# Editing an antibody Fv against a ThiS family protein

The target is a ThiS family protein from Halobellus limi.

Target sequence: MDVTVYGPLRSATGGKRVSVDFEGGTVRDAVDAVVAAYPRAEGHLFGDDGRLASSVRLAVDGTAAEPDDPCPADASLSIHPAMRGG

Starting Fv, numbered sequentially along each chain: VH: EVQLVESGGGLVQPGRSLTLSCGASGFDKGLSWEHWVRQAPGKGLEWVSGIVDMFGMIGYADSVKGRFIISRDNAKNSLYLHMRSLTAEDTALYYCAKFEMHETKPARLQSYWGQGTLVTVSS VL: QSVLTQPPSVSAAPGQKVAISCSGSTSNFGDDDFSWYQQFPGTAPKLLLYDNNLRPSGIPDRFSGSKSGTSATLGITGLQTGDEAVYFCSTDYSGISVQLFGGGTKLTVL

The two are predicted to dock like this:
């Protein structure tokens, strides 16, 4: 699974574009695979309650996605923080 | 072929309102970002406002917050900028810009710009 | 106040190379991606580079970019007289392509 990250998440992954092992599942499962590969990403992606942060937006293959949506093993995932000043 | 056409510019007095329109054609549906960018005569580029409708993201430059409203009409594939309380500092050529991630392999970002619509605010 | 600073002008001969710098005023730019735009007189801007070093389709590889901390550099090799234009850097925090522009750099090819 190819992953593109923006904002402070880039420091957690060590790169703008990374590849992550993923067997398919939901978009939430894909995000969990990112955290498994890059543990420092957890604080940028999840709140203290273990839920995906409400400020984070996700896209799968160029289309906005929700955590329960399907995510193929070979998808392209992008992870977008909220706009500055917004 | 992708085309953007701005309209609605003109000469207005300070304190008045004006609505700009941007019609789009030739776009495929996908992740895209839409912006208004202005350029005062002989000056550089200034971001004014942006909308990413599918993410529910809207933003404004500090210089226009509270005076300008960006919106879009999905049925007409049109972007709008409603400008209120205009001042001479708002005089500029206003570009509509659309950025689209093409789902080629690898995926590539493309930008599309109109030719601009001139707004002149003068007493 | 967040600002992107570019040199007002640079020049070089045809066939040469140039680098155009873009410096962020605060450490916050460390989290941003840089993009570059080319603008010819009387025309709309054109995206040259995004995500620091990626080219849209149709942009030749003689245009290149890099980021170091809060600063970015546009490199142009094999200069042509048709490259004479104004070049703007821009930052993007959220992956929405643009939110702030530098003041622009006029490239003269002599």
């Amino acid at each position: 699974m190819d992953v593109t990250v923006y904002g402070p998440l880039r420091s957690a992954t060590g790169g703008k574009r990374v590849s992550v092992d993923f067997e398919g599942g939901t978009v939430r499962d894909a995000v969990d695979a990112v955290v498994a590969a890059y543990p420092r990403a957890e604080g940028h992606l999840f709140g203290d309650d273990g839920r995906l942060a409400s400020s984070v937006r996700l896209a799968v293959d160029g289309t906005a996605a929700e955590p329960d949506d399907p995510c193929p093993a070979d998808a392209s995932l992008s992870i977008h923080p909220a706009m500055r000043g917004g | 072929e992708v085309q953007l056409v701005e309209s609605g510019g003109g000469l207005v007095q300070p304190g008045r309102s004006l609505t700009l329109s941007c019609g789009a054609s030739g776009f495929d549906k996908g992740l895209s970002w839409e912006h208004w960018v202005r350029q005062a005569p002989g000056k550089g580029l200034e971001w004014v406002s942006g909308i990413v409708d599918m993410f529910g993201m809207i933003g404004y430059a500090d210089s226009v917050k509270g005076r300008f409203i960006i919106s879009r009409d999905n049925a007409k594939n049109s972007l709008y900028l409603h400008m209120r309380s205009l001042t001479a500092e708002d005089t500029a050529l206003y570009y509509c810009a659309k950025f689209e991630m093409h789902e080629t392999k690898p995926a590539r970002l493309q930008s599309y710009w109109g030719q601009g619509t001139l707004v002149t605010v003068s007493s | 106040q967040s600002v992107l600073t570019q040199p007002p002008s640079v020049s070089a001969a045809p066939g040469q190379k140039v680098a155009i710098s873009c410096s962020g005023s605060t450490s916050n730019f460390g989290d941003d991606d840089f993009s570059w735009y080319q603008q010819f007189p009387g025309t709309a801007p054109k995206l040259l580079l995004y995500d620091n070093n990626l080219r849209p389709s149709g942009i030749p590889d003689r245009f290149s970019g890099s980021k170091s901390g809060t600063s970015a550099t546009l490199g142009i090799t094999g200069l042509q007289t048709g490259d004479e234009a104004v070049y703007f850097c821009s930052t993007d925090y959220s992956g929405i392509s643009v939110q702030l522009f530098g003041g622009g750099t006029k490239l003269t090819v002599l």

Nothing here is measured at the bench: every structure and every effect on binding is a computed prediction.

## The second loops of both chains

All told, the light-chain D51->V mutant is predicted to bind far more weakly than the starting design, the initial baseline. In CDR-L2, D51 rests against target K16 and forms salt bridges with target K16 and R17. The mutant cannot be placed reliably, but valine has no charge to offer this basic patch, which probably contributes to the loss.

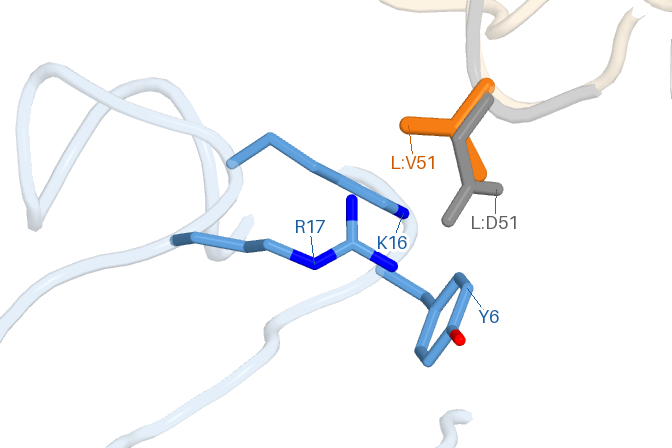
Light-chain D51->V is laid onto the earlier pose, with the old side chain gray, the new one orange, and target Y6, K16 and R17 blue. The close-ups each come from a single predicted structure, whose polar contacts are dashed; the text goes by what most predictions agree on, which may be fewer bonds.

Here is the call for heavy-chain M54->K: predicted binding is up. The CDR-H2 methionine sits against target A64, which lysine only grazes. Elsewhere, light-chain D51 gains a hydrogen bond to target Y6, and heavy-chain F55 loses contact with target A59. Lysine adds no contact of its own, so the benefit may be indirect. K54 joins the baseline.

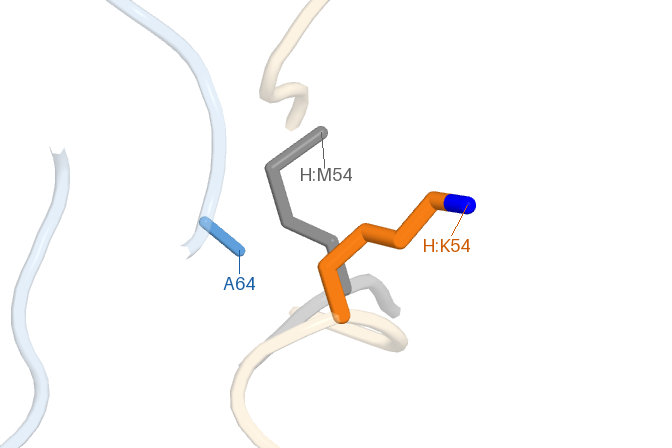
Heavy-chain M54->K is shown beside target A64.

The next edit modeled is heavy-chain F55->P, and it appears to impair binding. F55 hydrogen-bonds through its backbone to target R57 and lies against target R57, L58, A64 and H80. Proline keeps no lasting contact, plausibly because it lacks the broad aromatic ring and constrains the backbone. Light-chain S94 also loses hydrogen bonds to target P81 and A82. New contacts, including a salt bridge from heavy-chain K54 to target E66, do not compensate, so F55 stays.

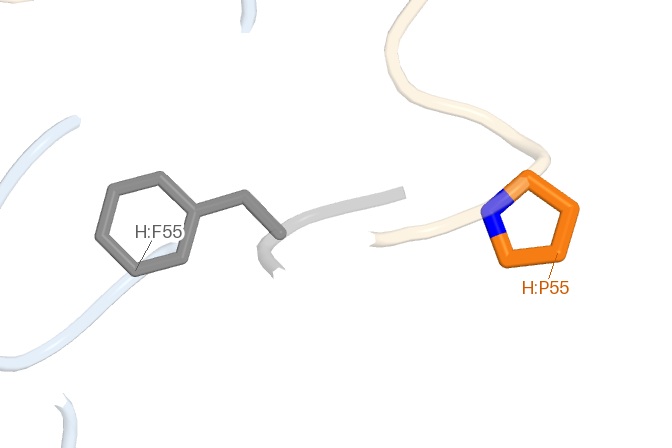
Heavy-chain F55->P is shown with the old binder laid onto the new pose and no target residue close enough to draw.

## CDR-H2 and the third loops

For heavy-chain F55->H + light-chain Y93->E, computed affinity is far lower than the baseline's. Besides changing the ring beside target R57, this mutant removes a CDR-L3 tyrosine that makes a backbone-to-backbone hydrogen bond with target G7 and nestles against target G7, P8, P81 and R84. No dependable structure emerges. Making both aromatic sites more polar may cost packing, but neither edit can be blamed alone.

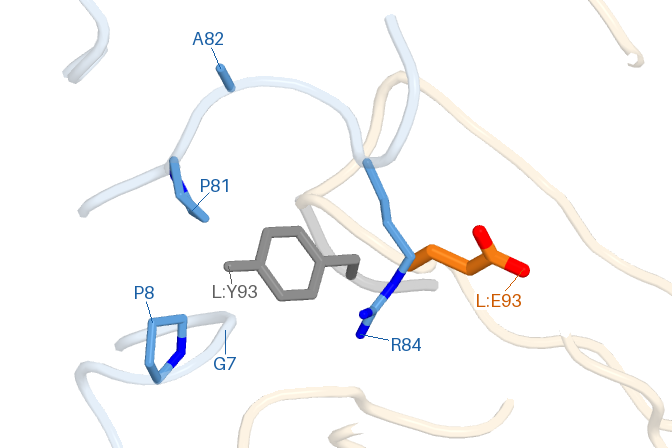
Light-chain Y93->E is laid onto the earlier pose among target G7, P8, P81, A82 and R84.

Consider light-chain S94->D, which is expected to worsen binding greatly. S94 hydrogen-bonds to the target backbone at P81, A82 and M83, while its own backbone bonds to target H80. The mutant's placement is uncertain. A likely explanation is that this site needs a small hydroxyl, whereas aspartate cannot donate the same bonds and would bring negative charge near backbone carbonyls.

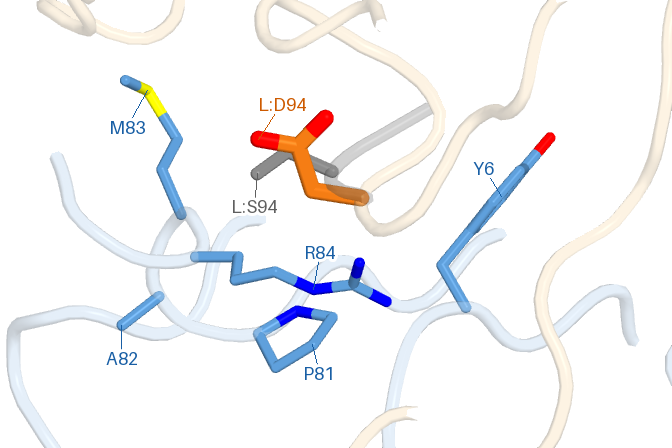
Light-chain S94->D is shown with target Y6, P81, A82, M83 and R84.

The heavy-chain E103->G mutant, set against the baseline, is a stronger predicted binder. Neither residue makes sustained contact with the target from this CDR-H3 position, so contacts do not explain the gain. Added flexibility or the removal of a charge might matter. G103 is carried forward with heavy-chain K54.

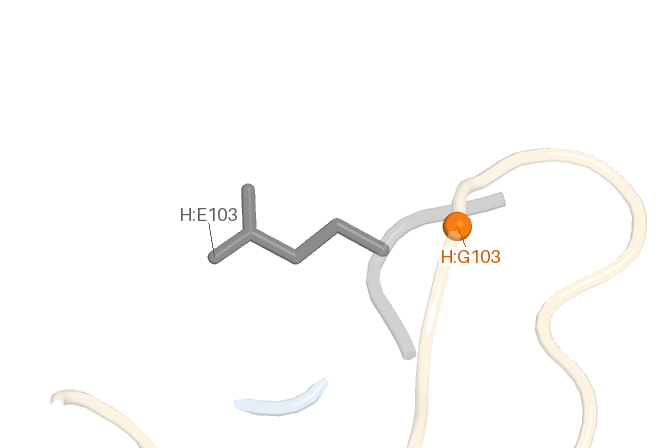
Heavy-chain E103->G is shown with the old binder laid onto the new pose and no target residue within drawing range.

## The light-chain loops

Overall, the light-chain D31->G mutant is modeled as binding more weakly. In CDR-L1, D31 leans on target G7 and P8; glycine trades that packing for a backbone-to-backbone hydrogen bond with G7. Heavy-chain Y60 and K65 pick up contacts with target G85, but light-chain D51 loses its hydrogen bond and packing with target Y6. The D31 side chain may help seat the light chain along this stretch, and it is retained.

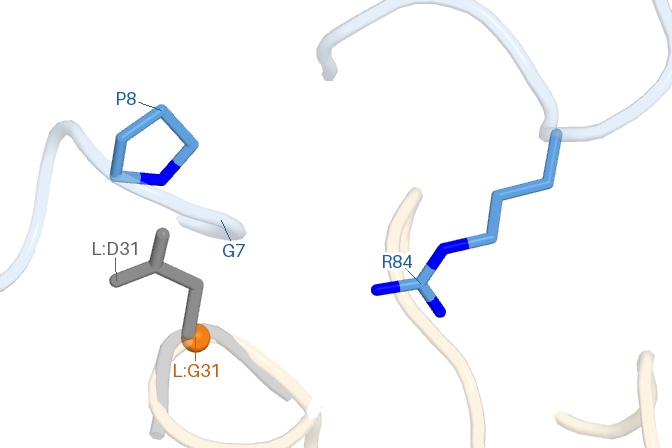
Light-chain D31->G is shown near target G7, P8 and R84.

The call for light-chain S94->F + G95->E is that predicted binding is sharply down. In the baseline, S94 bonds to the target backbone from P81 to M83, and G95 just brushes target Y6 and H80. The mutant yields no trustworthy arrangement. Losing the hydroxyl would fit the S94->D result, and crowding is also plausible, but the pair leaves each edit's share unknown.

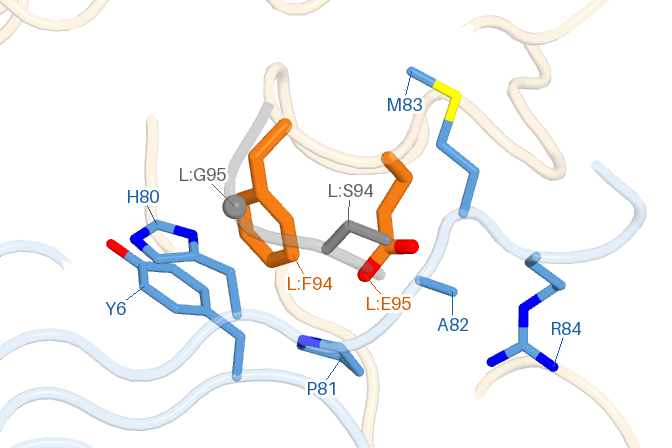
Light-chain S94->F + G95->E is laid onto the earlier pose with target Y6 and H80 through R84.

Modeled in this case is light-chain L54->K, and it appears to impair binding severely. The CDR-L2 leucine lies against target R17; where the lysine mutant sits is unresolved. Leucine can cover an arginine's hydrocarbon stem without an electrostatic penalty, whereas lysine would probably be repelled by its positive charge.

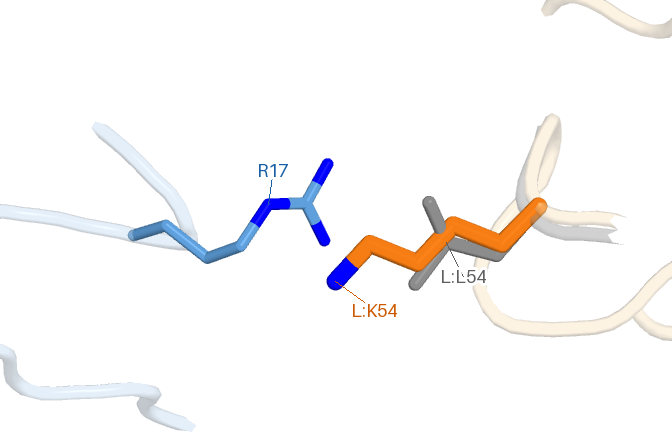
Light-chain L54->K is laid onto the earlier pose beside target R17.

With light-chain G30->Q + D32->Y, computed affinity is higher than the baseline's. Position 30 only skims target R10 before and after. D32 gives up a salt bridge to target R84, and Y32 makes just glancing contact with target R10 and R84. Light-chain N28 also loses its backbone hydrogen bond to target R84, while heavy-chain M101 comes to rest on target G62. These contacts do not clearly explain the gain, and neither edit is tested alone. Both enter the baseline.

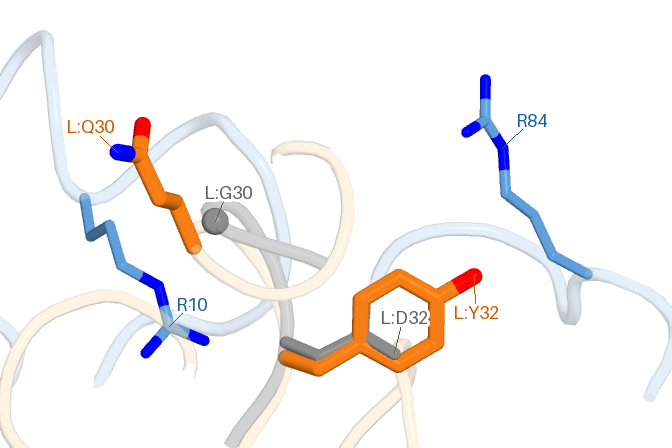
Light-chain G30->Q + D32->Y is shown with target R10 and R84.

## CDR-H3 and CDR-L3

Consider heavy-chain H102->Y, which leaves predicted binding about where it is. Neither histidine nor tyrosine holds a stable contact with the target, consistent with a side chain that contributes little to the interface. The baseline keeps H102.

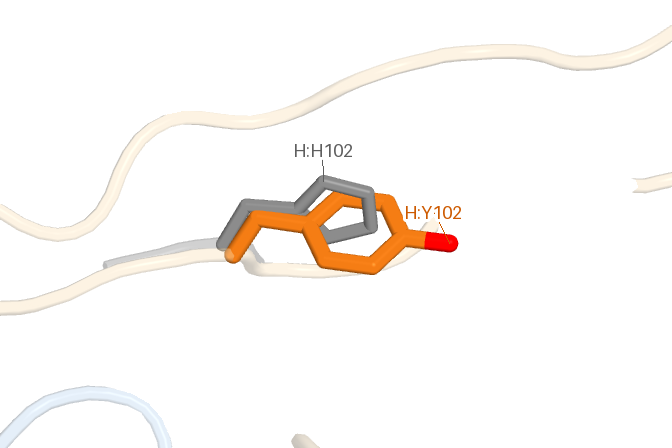
Heavy-chain H102->Y is shown with no target residue near enough to draw.

Set against the baseline, the light-chain G95->S mutant is a much weaker predicted binder. Glycine lightly touches target Y6 and H80, while serine presses more fully against Y6. Next door, light-chain S94 loses its hydrogen bonds to target A82 and M83 and its packing against M83. Even a small side chain at position 95 seems to disturb that network, which also fits the earlier mutant containing G95->E.

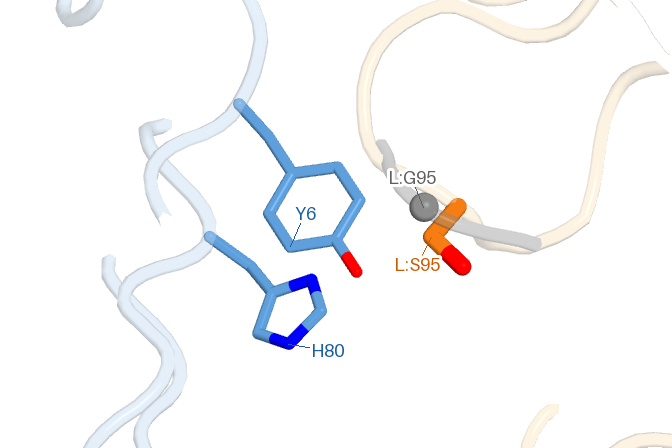
Light-chain G95->S is shown with target Y6 and H80.

## CDR-H2, CDR-H3 and CDR-L2

All told, the heavy-chain F55->L mutant is predicted to bind far more weakly. Leucine keeps the backbone hydrogen bond to target R57 and still meets target R57, A64 and H80, but no longer reaches L58. Heavy-chain M57 gains contact with target R57. Every replacement tried suggests that phenylalanine's large, flat, nonpolar ring suits this surface, although the contacts do not explain why leucine costs more than proline did on its earlier baseline.

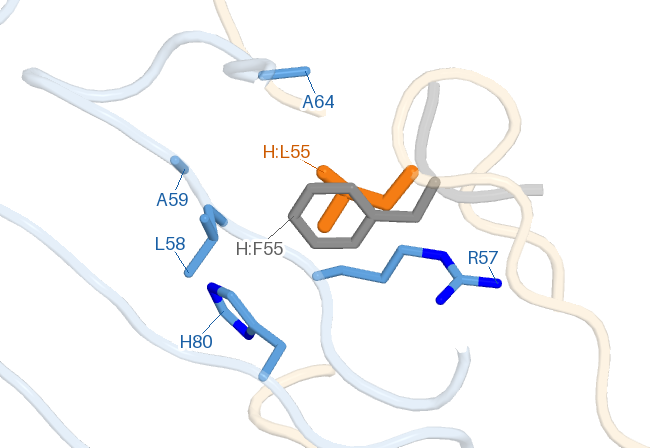
Heavy-chain F55->L is shown with target R57, L58, A59, A64 and H80.

Here is the call for heavy-chain G59->R: modeled binding is steeply down. The CDR-H2 glycine scarcely reaches target M83. Arginine stretches along target M83, R84 and G85 and hydrogen-bonds to the backbone of R84 and G85. Meanwhile, light-chain S94 loses its bonds to target P81 and A82, and light-chain N53 loses its bond to target R17. The long side chain may gain its contacts by shifting the target against the light chain.

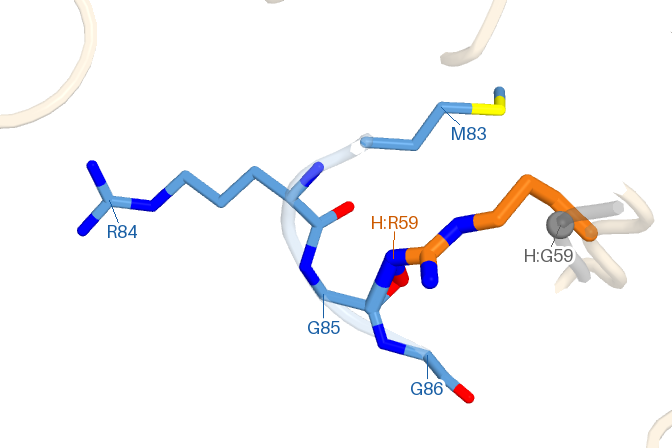
Heavy-chain G59->R is shown with target M83, R84, G85 and G86.

What is modeled here is heavy-chain H102->Y + light-chain D51->E, and it appears to impair binding greatly. Position 102 still makes no lasting target contact. D51 hydrogen-bonds to target Y6 and fits against target Y6 and K16; E51 instead forms salt bridges with target K16 and R17. Light-chain Y32 gains a hydrogen bond to target R84, but light-chain D31 and D33 lose packing with target P8 and K16, respectively, as does heavy-chain M101 with target G62. Since H102->Y alone changes little, D51->E is the likely cause. Together with D51->V, it suggests that both aspartate's carboxylate and its short reach matter.

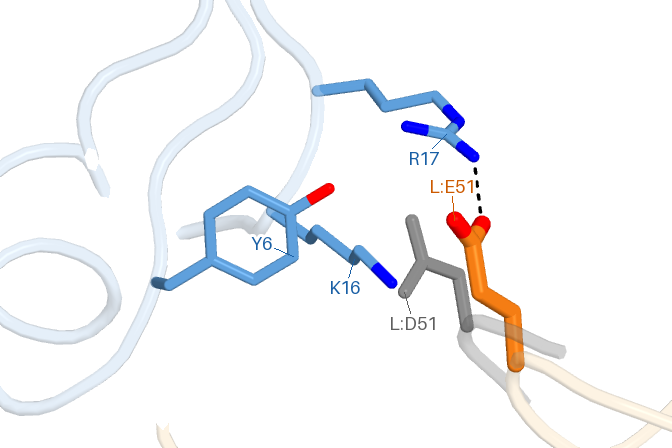
Light-chain D51->E is shown with target Y6, K16 and R17.

## The whole interface

The best design carries heavy-chain M54->K + E103->G and light-chain G30->Q + D32->Y. It is predicted to bind far better than the start, and its interface is modeled with confidence.

Final sequence: VH: EVQLVESGGGLVQPGRSLTLSCGASGFDKGLSWEHWVRQAPGKGLEWVSGIVDKFGMIGYADSVKGRFIISRDNAKNSLYLHMRSLTAEDTALYYCAKFEMHGTKPARLQSYWGQGTLVTVSS VL: QSVLTQPPSVSAAPGQKVAISCSGSTSNFQDYDFSWYQQFPGTAPKLLLYDNNLRPSGIPDRFSGSKSGTSATLGITGLQTGDEAVYFCSTDYSGISVQLFGGGTKLTVL

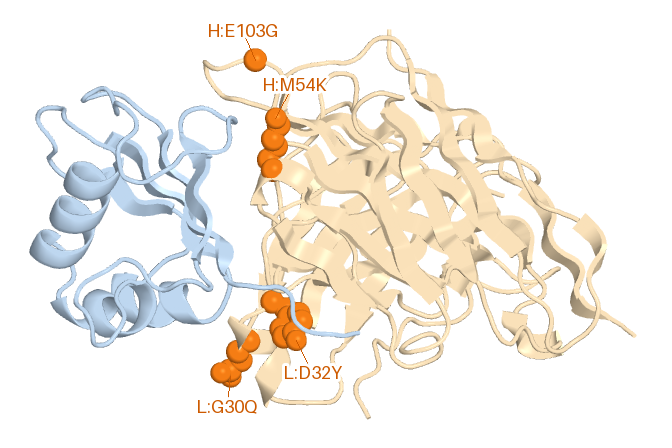
The final complex shows the target in pale blue and the binder in pale orange, with side chains that differ from the start as orange spheres.

The predictions favor a CDR-L3 that fits closely along target H80 to R84, with a small hydroxyl at light-chain S94 and no side chain at G95. Aromatic light-chain Y93 also packs there, though it is never edited alone. Target Y6, K16 and R17 appear to suit a short acid at light-chain D51 and a nonpolar side chain at L54. Light-chain D31 supplies packing against target G7 and P8, while the untested light-chain D33 pairs with target R10 and K16. On the heavy chain, the favored anchor is the F55 ring against target R57, L58, A64 and H80.

The predicted gains come from positions at the edge of the interface or outside it. The models disfavor bulk at heavy-chain G59 or light-chain G95, positive charge facing target R17, and new contacts made at the expense of the light-chain S94 hydrogen bonds.